Student: Which surface of the target does this nanobody cover?

Tutor: A largely hydrophobic stretch of strands and neighboring loops on the Fe2OG dioxygenase domain of a putative prolyl 4-hydroxylase from Acanthamoeba polyphaga mimivirus. All structures and binding effects here are computed, so experiments might show something different.

Student: The target sequence is: NAEDLQVVRYLPNQYYNEHHDSCCDSSKQCSEFIERGGQRILTVLIYLNNEFSDGHTYFPNLNQKFKPKTGDALVFYPLANNSNKCHPYSLHAGMPVTSGEKWIANLWFRE

The starting nanobody, numbered sequentially rather than by an antibody scheme, is: QVQLQESGGGLVQAGGSLRLSCTTSGFTSSKILLSWFRQAPGEEREFVGAILWSSGRSDYADSVKGRFTISRDNAKNTFYLQMNSLKTEDTAVYYCAKINISLSELLIIARMYWGQGTQVTVSS

Computed backbone of the complex, before any changes:
Amino acid sequence: NAEDLQVVRYLPNQYYNEHHDSCCDSSKQCSEFIERGGQRILTVLIYLNNEFSDGHTYFPNLNQKFKPKTGDALVFYPLANNSNKCHPYSLHAGMPVTSGEKWIANLWFRE
Amino acid sequence: QVQLQESGGGLVQAGGSLRLSCTTSGFTSSKILLSWFRQAPGEEREFVGAILWSSGRSDYADSVKGRFTISRDNAKNTFYLQMNSLKTEDTAVYYCAKINISLSELLIIARMYWGQGTQVTVSS
């Protein structure tokens, strides 16, 4: 199943802290998230433009940052293989935009 | 080489409808995300909508939700953009595009493969 596409705009100095796309703790909020539609099992993060400075997607546990071309996507697994645990290498952040406007789209597939 | 071809563009009056087709070859049983983008003169390409080939699930940019629908025909390796209630703002070159989501690694940069584009002109 795919969630609705989420389009996000980042203005200069905007960012998004390190996070996982899947819900991997024992909290009530996490249980409700999973009950409503299952876990996120595939993330497609599309760059809708490139007319901005910086604004990479950073994977700290891979020590890598990415800024694909317009229309290209980062595609990755949020969950560890064959488990309900978040993949430690899927931790990621949206690095600050320093000029221009960054437009991305998130497309998540649930189980 | 490039395995996508758009068709069905043309001139249509505002309020009218038009259906674009995109024929692609090289389909596999793996997950493929098929999408439509558009580009008006002097503008950047704008996301319109996408469909996951395996499930048929689709989603759309807010500017076209409720008016545009993506569908597929697995037997013909073709997917469509049905455009209803067209507005002059919908005038653009429309591109279909393909991303192969079959991952052999934890994380990849998926290359978008683009068609040549088809012109849609909406007159008032």
């Amino acid at each position: 199943n795919a969630e609705d596409l989420q389009v996000v705009r980042y203005l200069p100095n905007q960012y998004y802290n390190e996070h996982h796309d899947s819900c991997c703790d024992s909290s009530k909020q996490c249980s409700e998230f999973i009950e409503r539609g299952g876990q996120r099992i595939l993330t497609v993060l599309i760059y809708l433009n490139n007319e901005f400075s910086d604004g990479h997607t950073y994977f700290p546990n891979l020590n890598q940052k990415f800024k694909p071309k317009t229309g290209d996507a980062l595609v990755f697994y949020p969950l560890a293989n064959n488990s309900n645990k978040c993949h430690p290498y899927s931790l990621h952040a949206g690095m600050p935009v320093t000029s221009g406007e960054k437009w991305i789209a998130n497309l998540w597939f649930r189980e | 080489q490039v395995q996508l071809q758009e068709s069905g563009g043309g001139l249509v009056q505002a309020g009218g409808s038009l259906r674009l087709s995109c024929t692609t070859s090289g389909f596999t049983s793996s997950k493929i995300l098929l999408s439509w983008f558009r580009q008006a003169p002097g503008e950047e390409r704008e996301f319109v909508g996408a469909i996951l080939w395996s499930s048929g699930r689709s989603d759309y940019a807010d500017s076209v939700k409720g008016r545009f629908t993506i569908s597929r025909d697995n037997a013909k390796n073709t997917f469509y953009l049905q455009m209803n209630s067209l507005k002059t703002e919908d005038t653009a070159v429309y591109y279909c595009a393909k991303i192969n989501i079959s991952l052999s690694e934890l994380l990849i940069i998926a290359r978008m493969y683009w068609g040549q584009g088809t012109q849609v002109t909406v007159s008032s």

What does the first trial, p.Leu107Glu + p.Met112His, do to the binder?

Tutor: Both positions lie in CDR3. Leu107 rests against the target's Phe59, Phe66, Leu74 and Phe76, while Met112 touches target Gly71 and makes a backbone hydrogen bond to Asp72. The pair is predicted to be harmful, and no reliable pose emerges. A charge probably suits that oily patch poorly. The starting design remains the current lead.

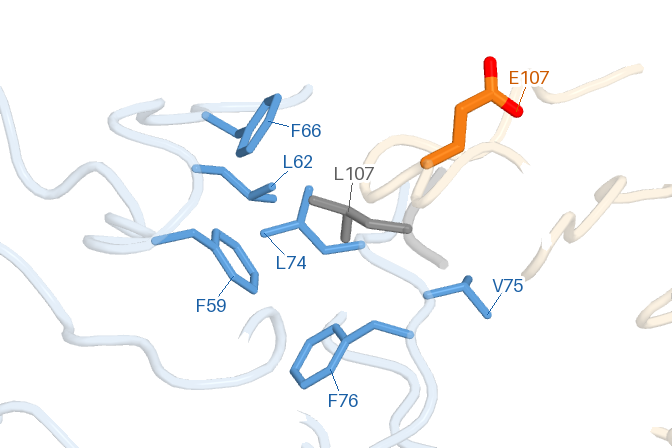
Binder p.Leu107Glu is shown with the old side chain gray, the new one orange, and target residues including Phe59, Phe66 and Phe76 blue. Each close-up shows one of several predicted models, with close polar atoms joined by dashes; the discussion ignores those that don't recur across predictions.

Student: What about p.Arg57Ser + p.Ile108Gly?

Tutor: Arg57, in CDR2, grazes target Asn1 and Ala2. Ile108 meets target Val75 through both packing and a backbone hydrogen bond. The modelled interface improves greatly, making this the current lead. Ser57 bonds to the backbone of target Leu5, and Gly108 keeps its backbone pairing. The pose shifts, giving up some contacts but bringing binder Lys31 onto target Phe109 and binder Leu33 onto target Leu5 and Ile46. Smaller side chains may let the nanobody settle more snugly.

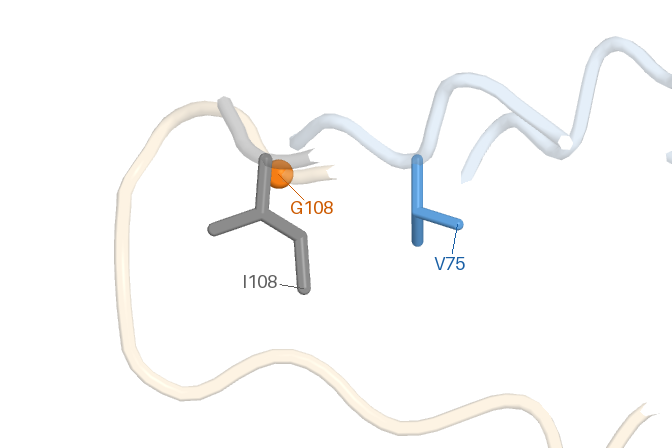
Binder p.Ile108Gly is shown beside target Val75.

Student: How does p.Leu103Val + p.Gly108Val fare?

Tutor: In CDR3, Leu103 contacts target Leu42, Val75, Phe76 and Tyr77, and Gly108 pairs with Val75. These mutations are expected to reduce affinity. Val103 touches only Tyr77 and loses a backbone hydrogen bond to it, while Val108 adds no packing. Gains elsewhere apparently fail to compensate.

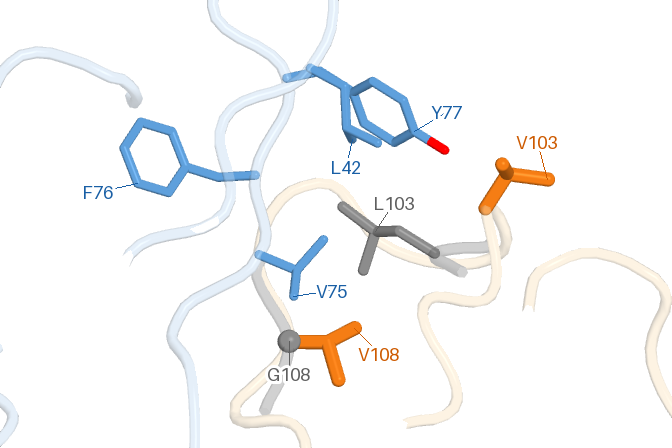
Binder p.Leu103Val + p.Gly108Val is shown with target Leu42, Val75, Phe76 and Tyr77.

Student: And p.Ala50Trp + p.Ser57Asn, in CDR2?

Tutor: Ala50 just brushes target Leu5, whose backbone bonds to Ser57. The combination is computed to be strongly unfavorable. Trp50 reaches the target's Leu5 and Leu107, but Asn57 lacks the hydrogen bond, and binder Lys31 and Leu33 lose the packing they had gained. The bulky indole may push CDR1 away.

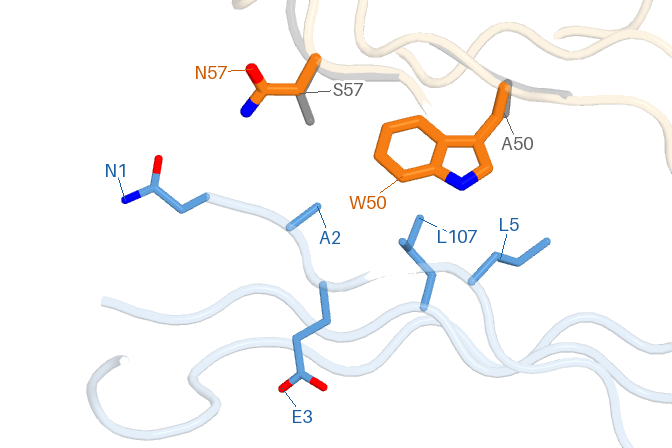
Binder p.Ala50Trp + p.Ser57Asn is shown near target Ala2, Leu5 and Leu107, with the old binder laid onto the new pose.

Student: What happens with p.Ile99Val + p.Leu103Asn?

Tutor: Ile99, in CDR3, lightly touches target Gly71, Asp72 and Ala73, while Leu103 spans target Leu42 and Val75 through Tyr77. This trial is expected to hurt. Val99 has no steady contact, and Asn103 holds only Tyr77. A polar amide probably replaces leucine poorly among those nonpolar neighbors.

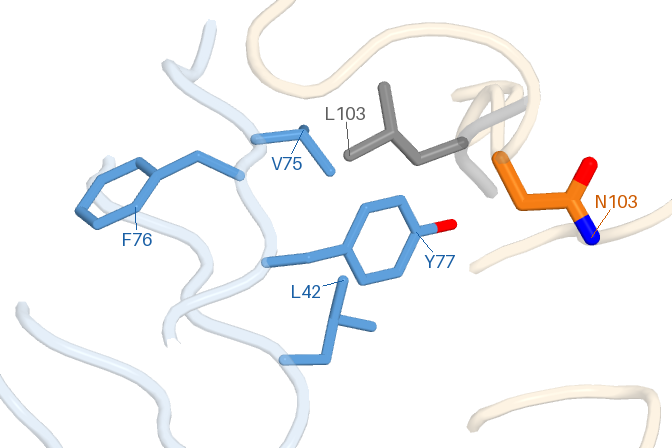
Binder p.Leu103Asn appears with target Leu42, Val75, Phe76 and Tyr77.

Student: What does p.Ile51Ser + p.Leu107Phe do?

Tutor: Ile51, in CDR2, scarcely reaches target Leu5, and binder Leu107 lies against target Phe59, Phe66 and Phe76. The modelled interface deteriorates. Yet Phe107 keeps those partners and adds Leu74, and Ser51 still grazes Leu5, so the contacts do not explain the result.

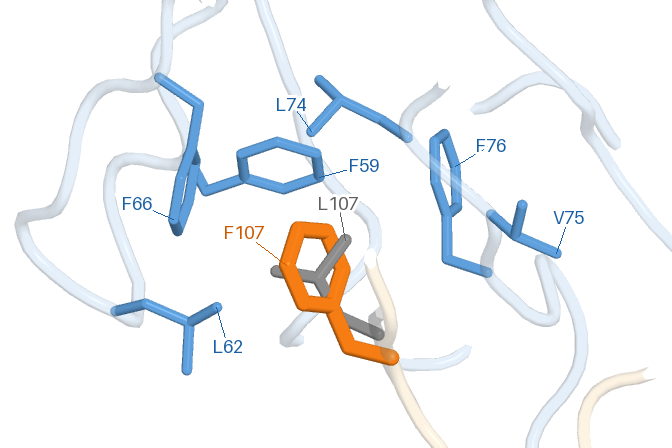
Binder p.Leu107Phe appears among target Phe59, Phe66, Leu74 and Phe76.

Student: And p.Ile99Val + p.Leu107Lys?

Tutor: Ile99 skims target Gly71 through Ala73, and binder Leu107 occupies the same phenylalanine cluster. The pair is predicted to be very harmful, with no trustworthy pose to inspect. As with glutamate, the cost of burying a charge is a plausible cause.

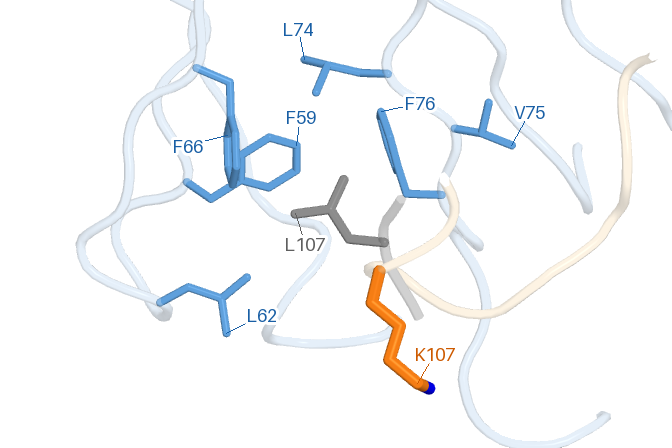
Binder p.Leu107Lys is laid onto the earlier design's pose, near target Phe59, Phe66 and Phe76.

Student: How about p.Ser57Tyr + p.Leu103Phe?

Tutor: Ser57 bonds to the backbone of target Leu5, and Leu103 covers target Leu42 and Val75 through Tyr77. These mutations are expected to reduce affinity sharply. Tyr57 bonds to target Asp4 instead, Phe103 misses Leu42 and Phe76, and binder Asp59 loses its bond to the backbone of target Val7. The rings may be too large for this arrangement.

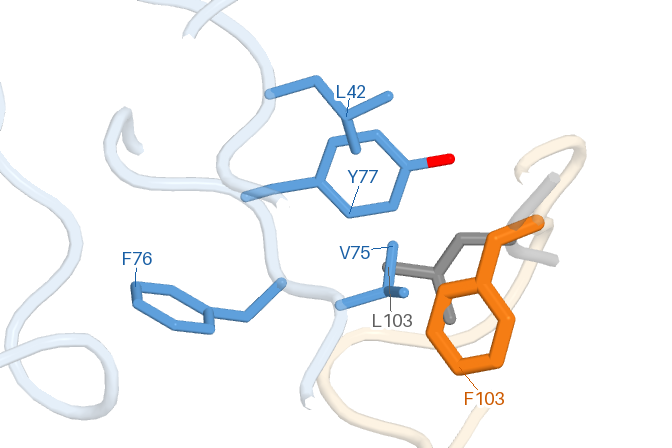
Binder p.Leu103Phe is shown against target Leu42, Val75, Phe76 and Tyr77.

Student: What comes of p.Leu103Val + p.Leu107Val?

Tutor: Leu103 still contacts target Leu42 and Val75 through Tyr77, and binder Leu107 the phenylalanine cluster. The pair is expected to enhance affinity and becomes the current lead. Val103 packs only against Val75 but keeps its backbone bond to Tyr77. Val107 retains the cluster and adds target Leu74. Binder Leu52 gains target Phe109, and binder Ile99 gains target Asp72 and Ala73. Shorter side chains may seat the loop closer, though Val103's earlier showing suggests that context matters.

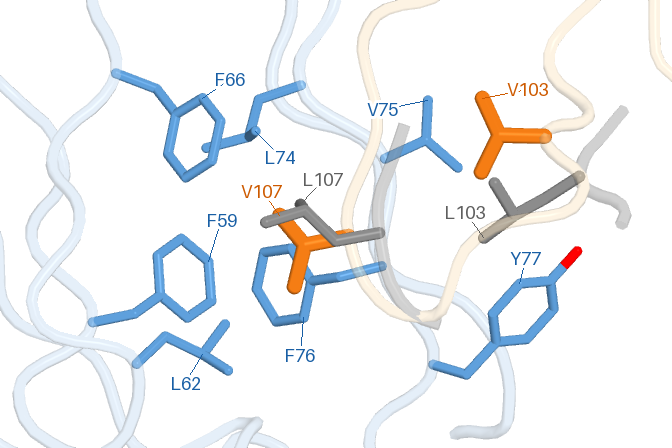
Binder p.Leu103Val + p.Leu107Val is shown with target Phe59, Phe66 and Leu74 through Tyr77.

Student: And p.Asp59Gly + p.Gly108Tyr?

Tutor: Asp59, in CDR2, touches target Val7 and bonds to its backbone, while Gly108 pairs with target Val75. The modelled interface deteriorates markedly. Tyr108 packs against Val75, but Gly59 loses Val7, and binder Ser57 loses its bond to target Leu5. Weakened CDR2 anchoring probably outweighs the added packing.

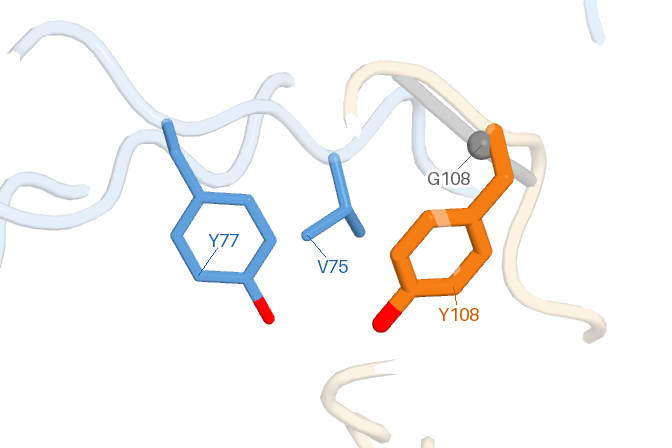
Binder p.Gly108Tyr appears beside target Val75 and Tyr77.

Student: What about p.Leu106Val + p.Val107Leu?

Tutor: Leu106 pairs with the backbone of target Tyr77 and packs against Tyr77, His87 and Tyr89. Val107 contacts the phenylalanine cluster and target Leu74. This trial is computed to be unfavorable. Binder Leu107 keeps the same partners, whereas Val106 retains the backbone bond but packs only against His87, suggesting that leucine's reach is useful at 106.

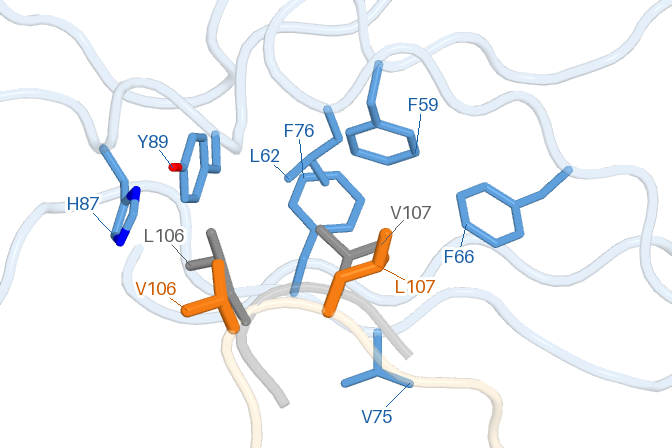
Binder p.Leu106Val + p.Val107Leu is shown with target Phe59, Phe66, Phe76, His87 and Tyr89.

Student: How does p.Ser57Asp + p.Ile109Arg fare?

Tutor: Ser57 bonds to target Leu5, and Ile109 rests on target Pro68 and Leu74. The pair is expected to hurt badly, and the pose becomes uncertain. Arginine may suit that nonpolar spot poorly, and Asp57 could be repelled by target Asp4.

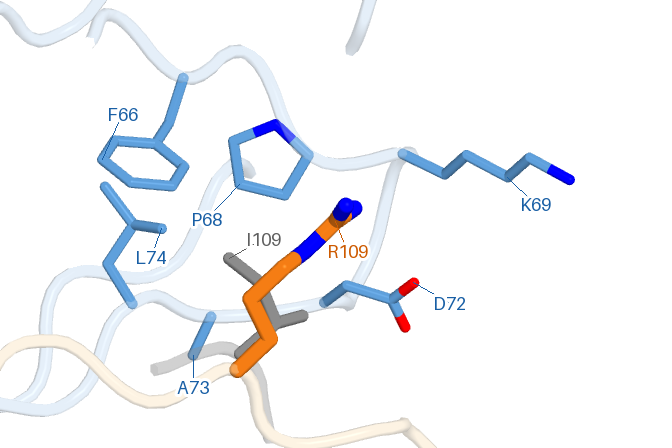
Binder p.Ile109Arg appears near target Phe66, Pro68, Asp72 and Leu74.

Student: And p.Asp59Leu + p.Arg111His?

Tutor: Asp59 bonds to the backbone of target Val7, while Arg111, in CDR3, grazes target Asp72. The combination is predicted to be very harmful. His111 gains a hydrogen bond to Asp72, and Leu59 packs against target Leu5 and Val7, but its side chain cannot hydrogen-bond. The binder's framework residues Phe37 and Phe47 also lose target Leu48 and Val7, respectively. The losses seem to dominate.

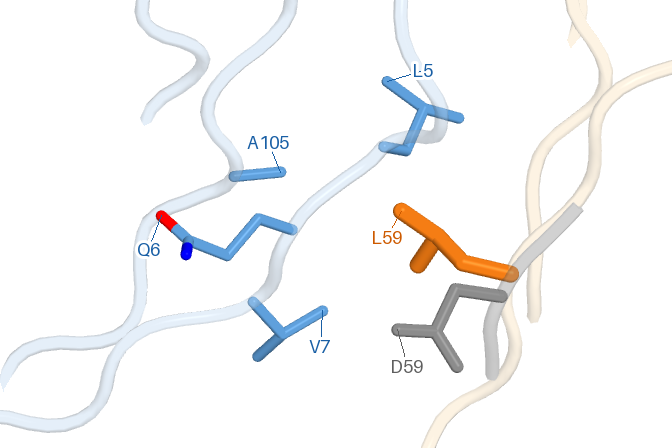
Binder p.Asp59Leu is shown beside target Leu5, Gln6 and Val7.

Student: What does p.Glu105Gly + p.Met112Ser do?

Tutor: Glu105 hardly touches target Tyr77. Met112 lies against target Gly71, with its backbone bonded to Asp72. These mutations are expected to help, giving a new current lead. Ser112 keeps that bond and adds one to the Gly71 backbone, while Gly105 stays peripheral. Binder Phe37 gains Gly71, although Val103 loses its bond to Tyr77. Serine's new bond is a plausible reason, but glycine's flexibility could also contribute.

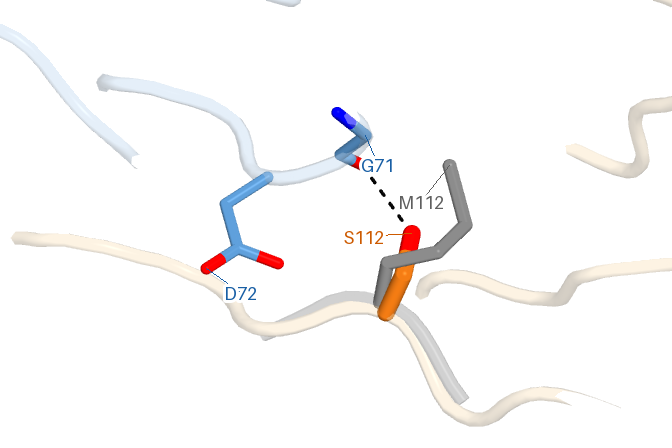
Binder p.Met112Ser appears with target Gly71 and Asp72.

Student: What happens with p.Val107Trp + p.Ser112Leu?

Tutor: Val107 touches target Phe59, Phe66, Leu74 and Phe76, and Ser112 bonds to target Gly71 and Asp72. The pair is computed to be strongly unfavorable. Trp107 keeps only Phe66 and Phe76, perhaps being too large to nestle in, and Leu112 trades the Gly71 bond for packing. Binder Phe37 and Trp114 both lose Gly71.

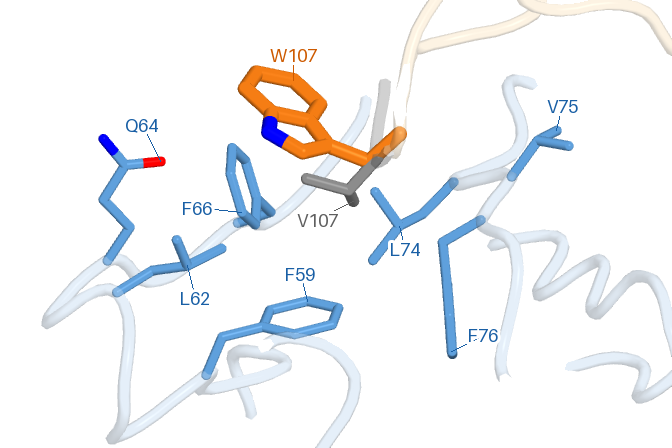
Binder p.Val107Trp is shown among target Phe59, Phe66, Leu74 and Phe76.

Student: How about p.Lys31Ile + p.Gly108Val?

Tutor: Lys31, in CDR1, lies against target Leu42 and Phe109, and Gly108 pairs with target Val75. This trial is expected to reduce affinity. Ile31 loses Leu42. Val108 keeps its pairing, but binder Leu106 loses both its bond and its packing with target Tyr77, so added bulk may displace the neighboring backbone.

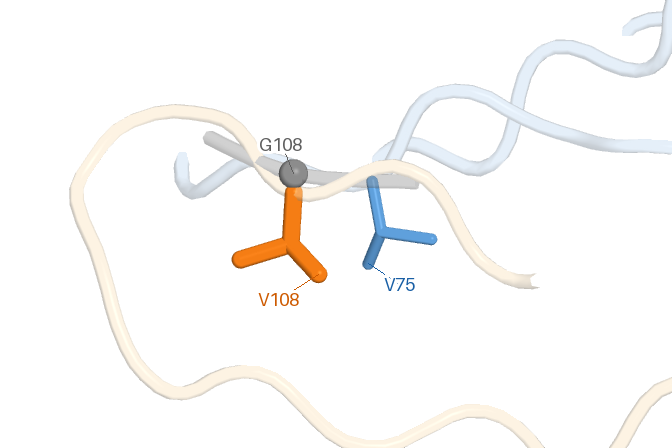
Binder p.Gly108Val appears beside target Val75.

Student: And p.Gly108Ile + p.Ser112Tyr?

Tutor: Gly108 bonds to target Val75, and Ser112 to target Gly71 and Asp72. The modelled interface deteriorates greatly. Ile108 adds no packing, and Tyr112 reaches target Ile46 but forfeits the Gly71 bond. Binder Phe37 loses target Thr70 and Gly71, and binder Lys31 loses target Phe109, possibly because larger side chains hold the surfaces apart.

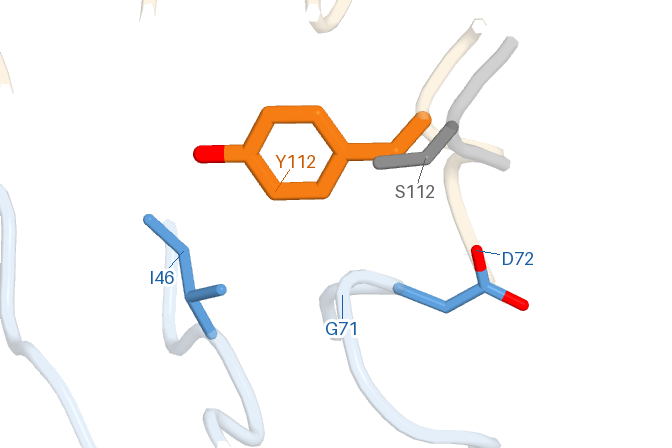
Binder p.Ser112Tyr is shown with target Ile46, Gly71 and Asp72.

Student: Which design is best overall?

Tutor: The current lead, carrying p.Arg57Ser + p.Leu103Val + p.Glu105Gly + p.Leu107Val + p.Ile108Gly + p.Met112Ser. Its interface is confidently modelled and predicted to be far better than the starting one.

Its sequence is: QVQLQESGGGLVQAGGSLRLSCTTSGFTSSKILLSWFRQAPGEEREFVGAILWSSGSSDYADSVKGRFTISRDNAKNTFYLQMNSLKTEDTAVYYCAKINISVSGLVGIARSYWGQGTQVTVSS

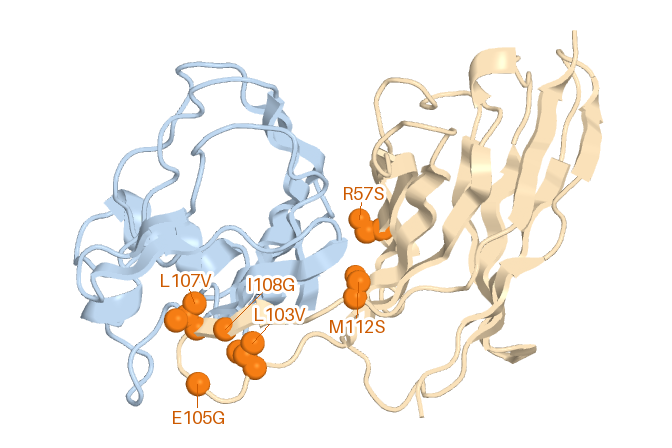
The whole final complex is shown with the target pale blue, the binder pale orange, and side chains that differ from the start as orange spheres.

Student: So what does this target want from a binder?

Tutor: Because the mutations come in pairs, individual preferences are inferences. The predictions favor a CDR3 whose backbone at 106, 108 and 110 pairs with target Tyr77, Val75 and Ala73, with glycine at 108. Around that pairing they favor aliphatic side chains: Val103 on target Val75, Leu106 reaching target His87 and Tyr89, Val107 in the phenylalanine cluster, and Ile109 on target Pro68 and Leu74.

They also favor small polar residues that bond to the target's backbone, namely binder Ser57, Asp59 and Ser112 at target Leu5, Val7 and Gly71, with supporting packing from binder Lys31, Leu33, Phe37 and Phe47. They argue against charges at binder positions 107 and 109, aromatic rings at 103 and 107, and bulk at 50, 57, 108 and 112.